Scientist: The site features a lysine near the end of a helix, in a STAS domain-containing protein from Maricaulis. The binder is an antibody Fv.

Target: MHRATDVEKSVTRVRFTGVWTMDEFEPNKAMLAELESAAPACVEYDLTNVPAINSAGIGMLILANDRFSKAGIAFQITGATGAVAQILDVAKIRDLITIV

Starting design: VH: EVKLLESGPGLVQPSQTLSLTCTVSGFSSTDYADSWVRQPPGKGLEWIAAIYANGNERYNSALKSRLSINRDTSKSQVFLKMNSLQTEDTAIYFCTRELISSRRQYWGPGTMVTVSS VL: DIQMTQSPPSLSASLGDKVTITCQASQDVLRYLAWYQQKPGKAPRQLIRYASKLVLGTPSRFSGSGSGRDFSFSISNVASEDIASYYCLQLFGPYTFGAGTKLEIK

How should I read your answers?

Colleague: Every structure and outcome is a computed prediction about the interface, not a measurement. Binder residues carry HC or LC for heavy or light chain, numbered sequentially along each. Unprefixed residues, like that lysine, Lys70, are the target's.

Scientist: Where does HC Tyr52Val land relative to the starting design?

Colleague: Far below it, in the prediction. The tyrosine lies against Ala71 and Gly72, and with valine no reliable binding arrangement emerges. A short, branched side chain probably cannot cover that flat patch as a ring does.

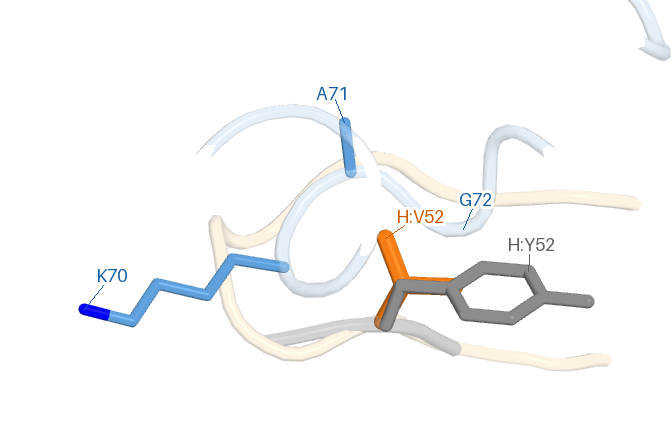
HC Tyr52Val near Lys70, Ala71 and Gly72, with the old side chain gray, the new one orange and target residues blue. Here and below, any dashes link polar atoms that lie close in one sampled model; some don't hold up in repeat predictions, and the text doesn't count them.

Scientist: True or false: LC Arg31Gln+Tyr32His makes a weaker binder.

Colleague: False; predicted binding barely shifts. LC Arg31 has no lasting contact, and glutamine only grazes Thr98. Histidine keeps the tyrosine's packing on Ala74 but loses its hydrogen bond to the Phe75 backbone, suggesting that bond is dispensable. The starting sequence remains the working design.

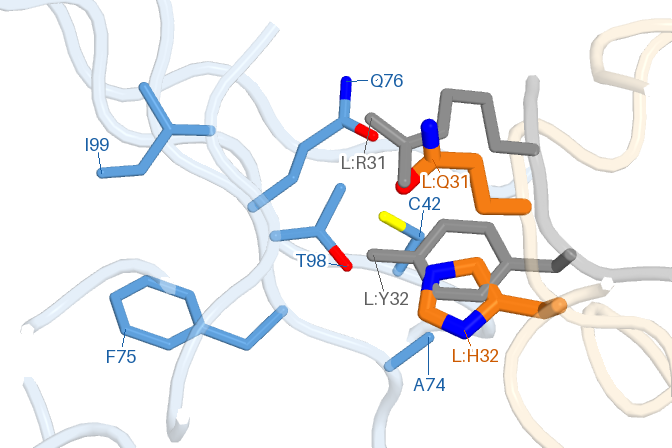
LC Arg31Gln+Tyr32His near Ala74, Phe75 and Thr98.

Scientist: After HC Arg58His, does the antibody bind more or less avidly?

Colleague: Much less avidly, the prediction suggests. Arginine hydrogen-bonds to the backbone of Pro40 and Gly72, while the histidine variant has no trustworthy placement. Histidine likely lacks the reach to bridge those loops.

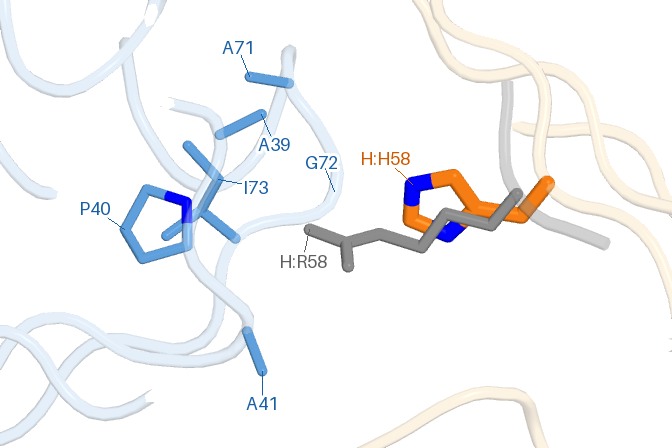
HC Arg58His near Pro40 and Gly72.

Scientist: What is your best estimate: does LC Leu30Asp strengthen, weaken or preserve binding?

Colleague: Weakens it, by the computed estimate. Leucine brushes Cys42 and Gln76; aspartate brushes Gln76, Thr98 and Val100. Such light contacts explain little, though a charge beside partly nonpolar surface may be costly.

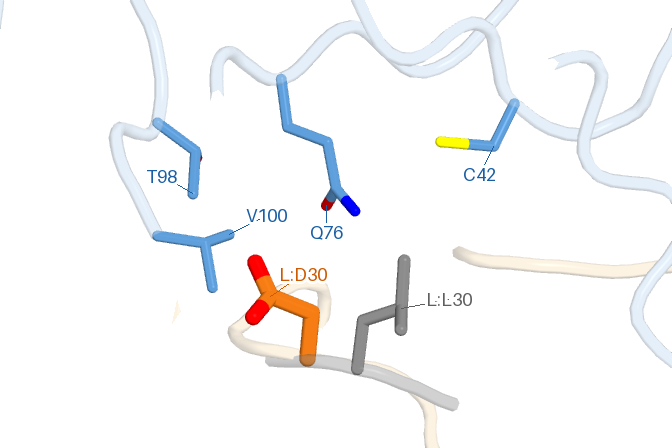
LC Leu30Asp near Cys42, Gln76, Thr98 and Val100.

Scientist: Should I expect HC Ala53Trp to boost binding?

Colleague: No, expect no real change. Both residues pack on Lys70 and share a backbone-to-backbone hydrogen bond with it, which needs no particular side chain. LC Leu30 also settles against Gln76, without evident benefit. The alanine stays.

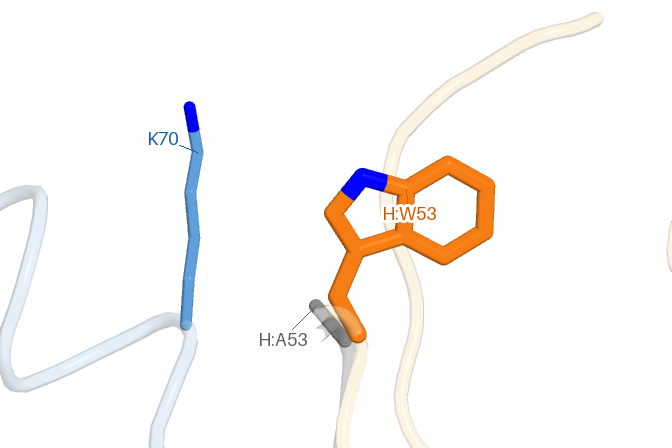
HC Ala53Trp beside Lys70.

Scientist: A labmate thinks LC Phe92Leu binds more poorly than the working design. Is that true?

Colleague: No, it is predicted to bind more strongly, and becomes the working design. Phenylalanine rests on Val11 and Cys42, whereas leucine rests on Ala41. The smaller hydrophobic side chain may fit this loop better, even though LC Tyr32 loses its bond to the Phe75 backbone.

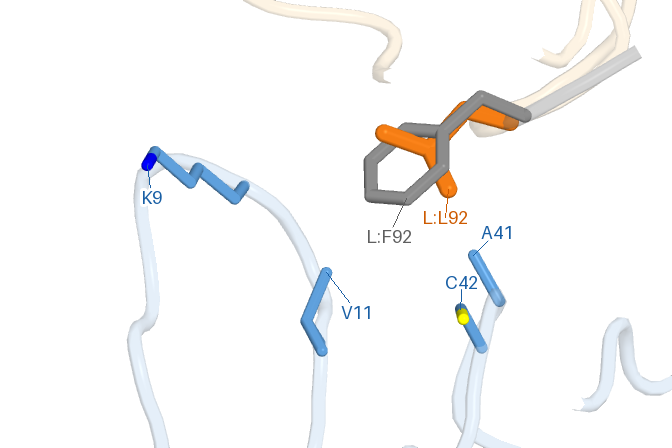
LC Phe92Leu near Val11, Ala41 and Cys42.

Scientist: Where does LC Ser52Asp+Leu91Gln land against that design?

Colleague: Above it, as modelled, so both replacements carry forward. Neither position holds a steady target contact before or after, but LC Tyr50 now packs on Thr98. The effect may be indirect, and neither replacement can be credited alone.

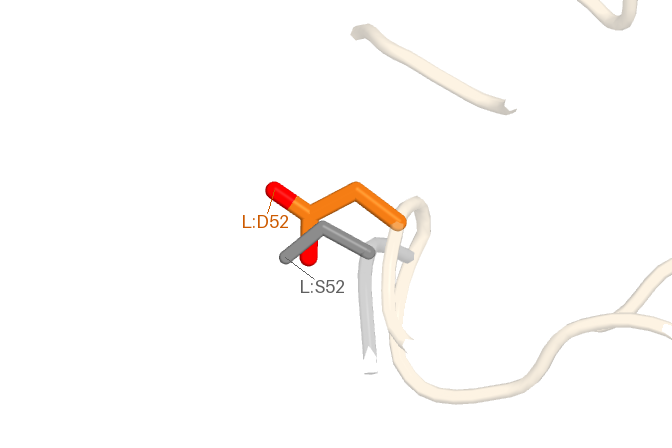
LC Ser52Asp, with no target residue close enough to be drawn.

Scientist: True or false: adding LC Tyr95Arg weakens binding.

Colleague: False; predicted binding strengthens, and the arginine joins the working design. Neither side chain makes lasting contact with the target. Nearby, LC Leu92 favors Ala41 over Val11, and LC Tyr32 leaves Cys42. The loop may be repositioned, but these shifts do not clearly explain the gain.

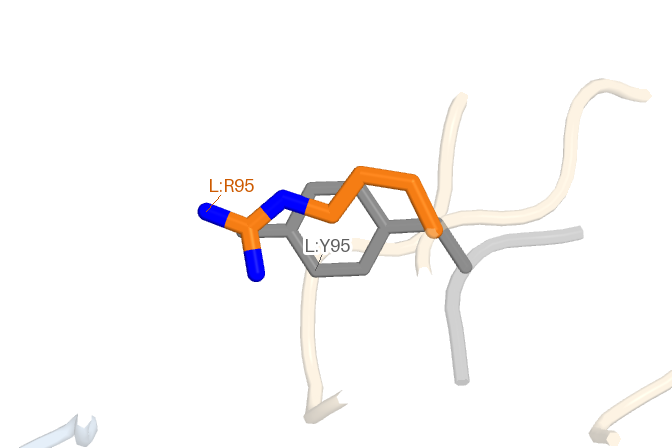
LC Tyr95Arg, with no target residue close enough to be drawn.

Scientist: With HC Arg58Gln, is binding more or less avid?

Colleague: Less avid, by prediction. Arginine now bonds to the backbone of Ala39 as well as Pro40 and Gly72. Glutamine merely skims Gly72, and HC Asn56 loses a hydrogen bond to the Glu36 backbone. A shorter, neutral amide seems a poor substitute for a guanidinium group donating to backbone carbonyls.

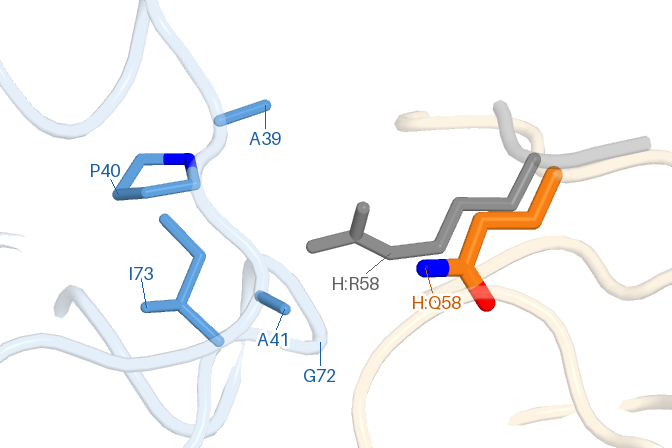
HC Arg58Gln near Ala39, Pro40 and Gly72.

Scientist: Would you estimate that LC Leu30Met+Leu92Gln strengthens, weakens or preserves binding?

Colleague: Weakens it greatly, by this prediction. Methionine packs on Cys42 and Gln76, which leucine only grazes, but glutamine trades the packing on Ala41 for glancing contacts. LC Tyr32 also switches its hydrogen bond from Gln76 to the Phe75 backbone. Losing the hydrophobic fit at LC 92 is a plausible cause, though not isolated here.

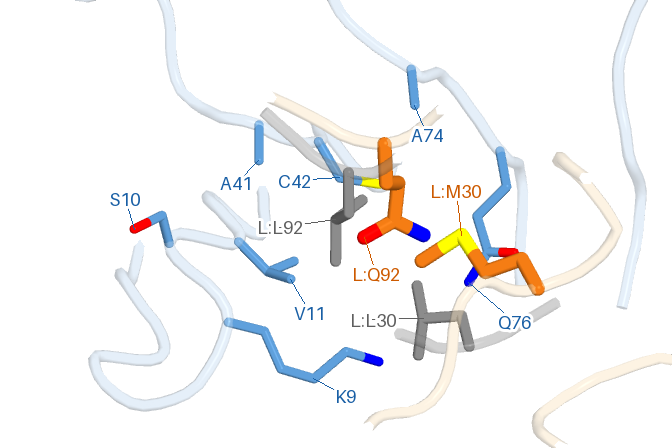
LC Leu30Met+Leu92Gln near Ala41, Cys42, Ala74 and Gln76.

Scientist: Should I expect a boost from HC Tyr52Ser+Ala53Ile?

Colleague: No, expect a steep decline. Serine still touches Ala71 and swaps packing on Gly72 for a hydrogen bond to its backbone. Isoleucine keeps alanine's contacts with Lys70, while HC Ile100 takes over from HC Asp31 in packing on that lysine. Given the valine variant, I suspect the missing ring, although isoleucine may contribute.

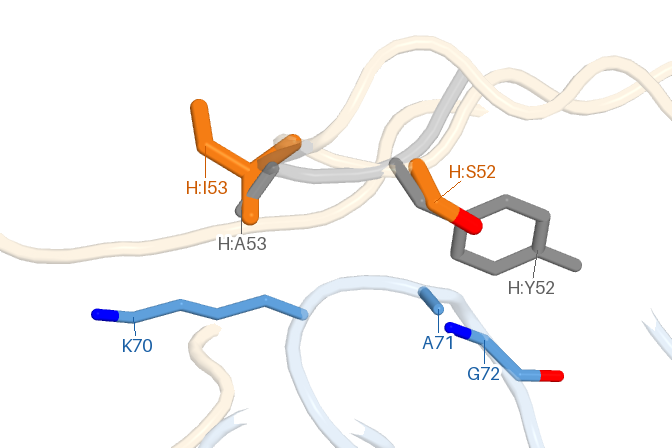
HC Tyr52Ser+Ala53Ile near Lys70, Ala71 and Gly72.

Scientist: My labmate thinks HC Ala53Glu binds more poorly than the working design. Your opinion?

Colleague: Predicted binding is comparable, so the alanine stays. Glutamate keeps the same packing and backbone bond with Lys70 but forms no salt bridge. As with tryptophan, the main chain appears to do the work.

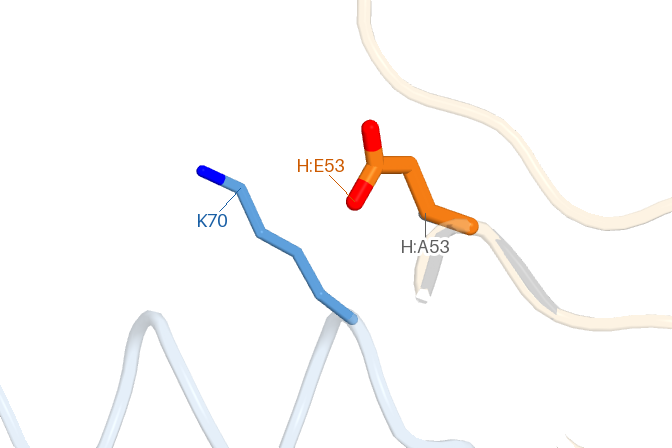
HC Ala53Glu beside Lys70.

Scientist: Where does LC Gly93Ser land relative to the working design?

Colleague: Below it, the prediction says. Glycine hardly meets Ala41 and serine packs against it, so added contact does not explain the decline. The loop may need a backbone shape that glycine adopts more easily.

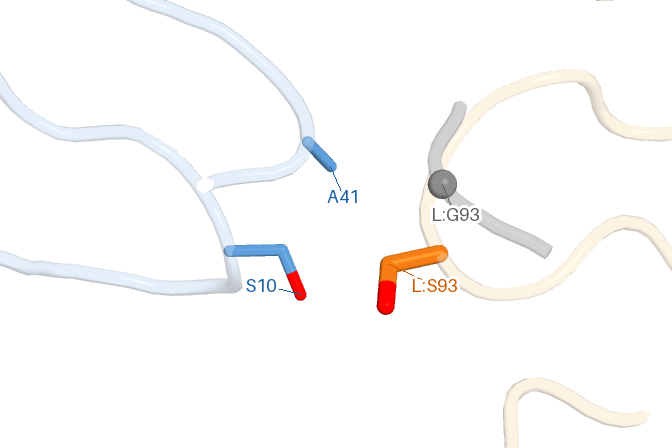
LC Gly93Ser near Ser10 and Ala41.

Scientist: True or false: HC Ala53Asp+LC Gly93Asn makes a weaker binder.

Colleague: True, as computed. Aspartate retains the contacts with Lys70, asparagine adds a hydrogen bond to the Gly72 backbone, and HC Arg58 gains packing on Ala39. Losing glycine again is the likelier cost, since HC 53 tolerates glutamate, but this pair cannot prove it.

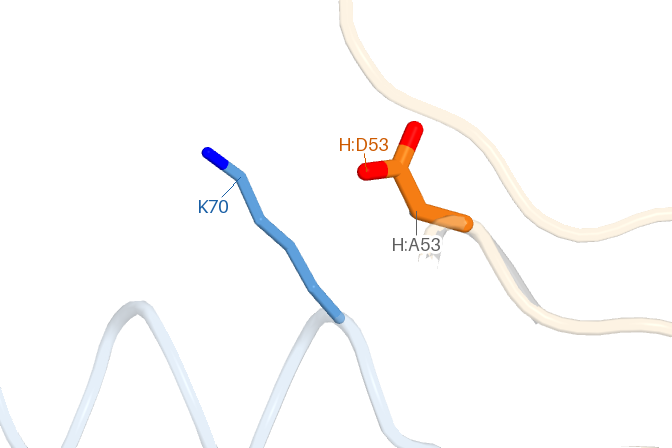
HC Ala53Asp beside Lys70.

Scientist: After HC Arg58Trp+LC Leu92Ser, is binding more or less avid?

Colleague: Far less avid, according to the prediction. Tryptophan loses arginine's backbone bonds and finds no steady contact, while serine only skims Ala41, Cys42 and Ala74. HC Asn56 releases Ala71, LC Tyr50 leaves Thr98, and LC Tyr32 trades Gln76 for Phe75. New packing by LC Leu30 on Cys42 and Gln76 does not compensate. Either replacement could be responsible, or both.

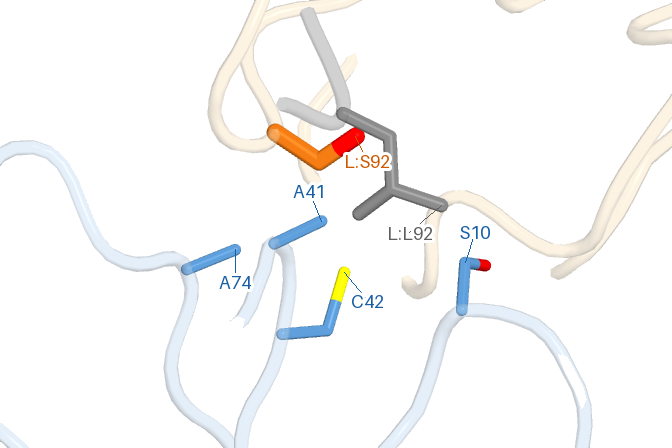
LC Leu92Ser near Ala41, Cys42 and Ala74.

Scientist: Your best estimate for HC Asp31Phe+LC Leu30Ser: stronger, weaker or preserved?

Colleague: Much weaker, by prediction, with no dependable model of the complex. HC Asp31 packs on Lys70 and forms a salt bridge that phenylalanine cannot make. LC Leu30 only brushes Val11, Cys42 and Gln76, which points toward the lost charge pair. Still, aspartate at LC 30 also scores worse, so serine may share the blame.

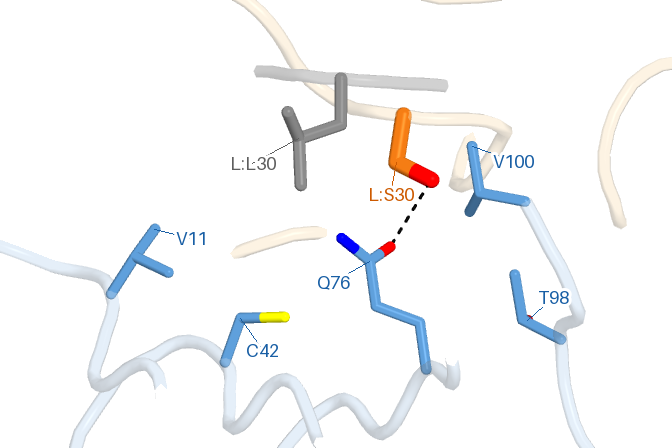
LC Leu30Ser near Val11, Cys42 and Gln76.

Scientist: Which design is best overall?

Colleague: The one carrying LC Ser52Asp+Leu91Gln+Phe92Leu+Tyr95Arg, with HC unchanged. It is predicted to bind far better than the start, through a confidently modelled interface.

Final design: VH: EVKLLESGPGLVQPSQTLSLTCTVSGFSSTDYADSWVRQPPGKGLEWIAAIYANGNERYNSALKSRLSINRDTSKSQVFLKMNSLQTEDTAIYFCTRELISSRRQYWGPGTMVTVSS VL: DIQMTQSPPSLSASLGDKVTITCQASQDVLRYLAWYQQKPGKAPRQLIRYADKLVLGTPSRFSGSGSGRDFSFSISNVASEDIASYYCLQQLGPRTFGAGTKLEIK

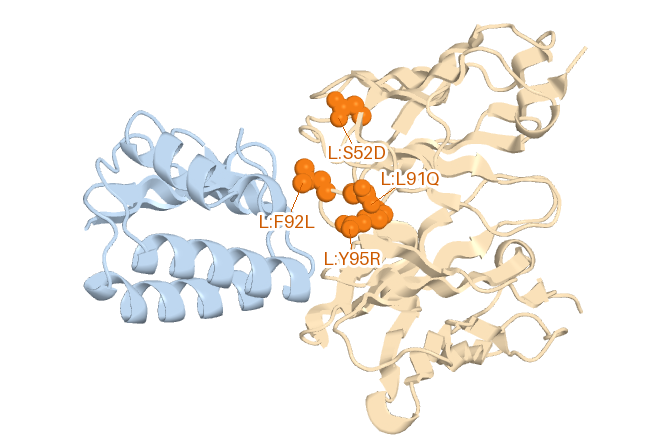
The whole final complex, with the target pale blue, the binder pale orange and side chains that differ from the start as orange spheres.

Scientist: So what does this target want from a binder?

Colleague: The predictions favor a heavy chain that grips the helix end and neighboring loops. That means an aromatic ring at HC 52 over Ala71 and Gly72, arginine at HC 58 reaching the backbone of Ala39, Pro40 and Gly72, and probably an acid at HC 31 facing Lys70. HC 53 binds Lys70 through its backbone and accepts quite different side chains. HC Asn54, Asn56 and Ile100 also make contact, but their preferences are untested.

On the light chain, the predictions favor leucine at LC 92 against Ala41, glycine at LC 93, and rings at LC 32 and LC 50 on Ala74 and Thr98. Aspartate at LC 52 together with glutamine at LC 91, and arginine at LC 95, seem to help indirectly. Avoid shrinking HC Tyr52, replacing HC Arg58 or LC Gly93, putting aspartate at LC 30 and, less certainly, making LC 92 polar.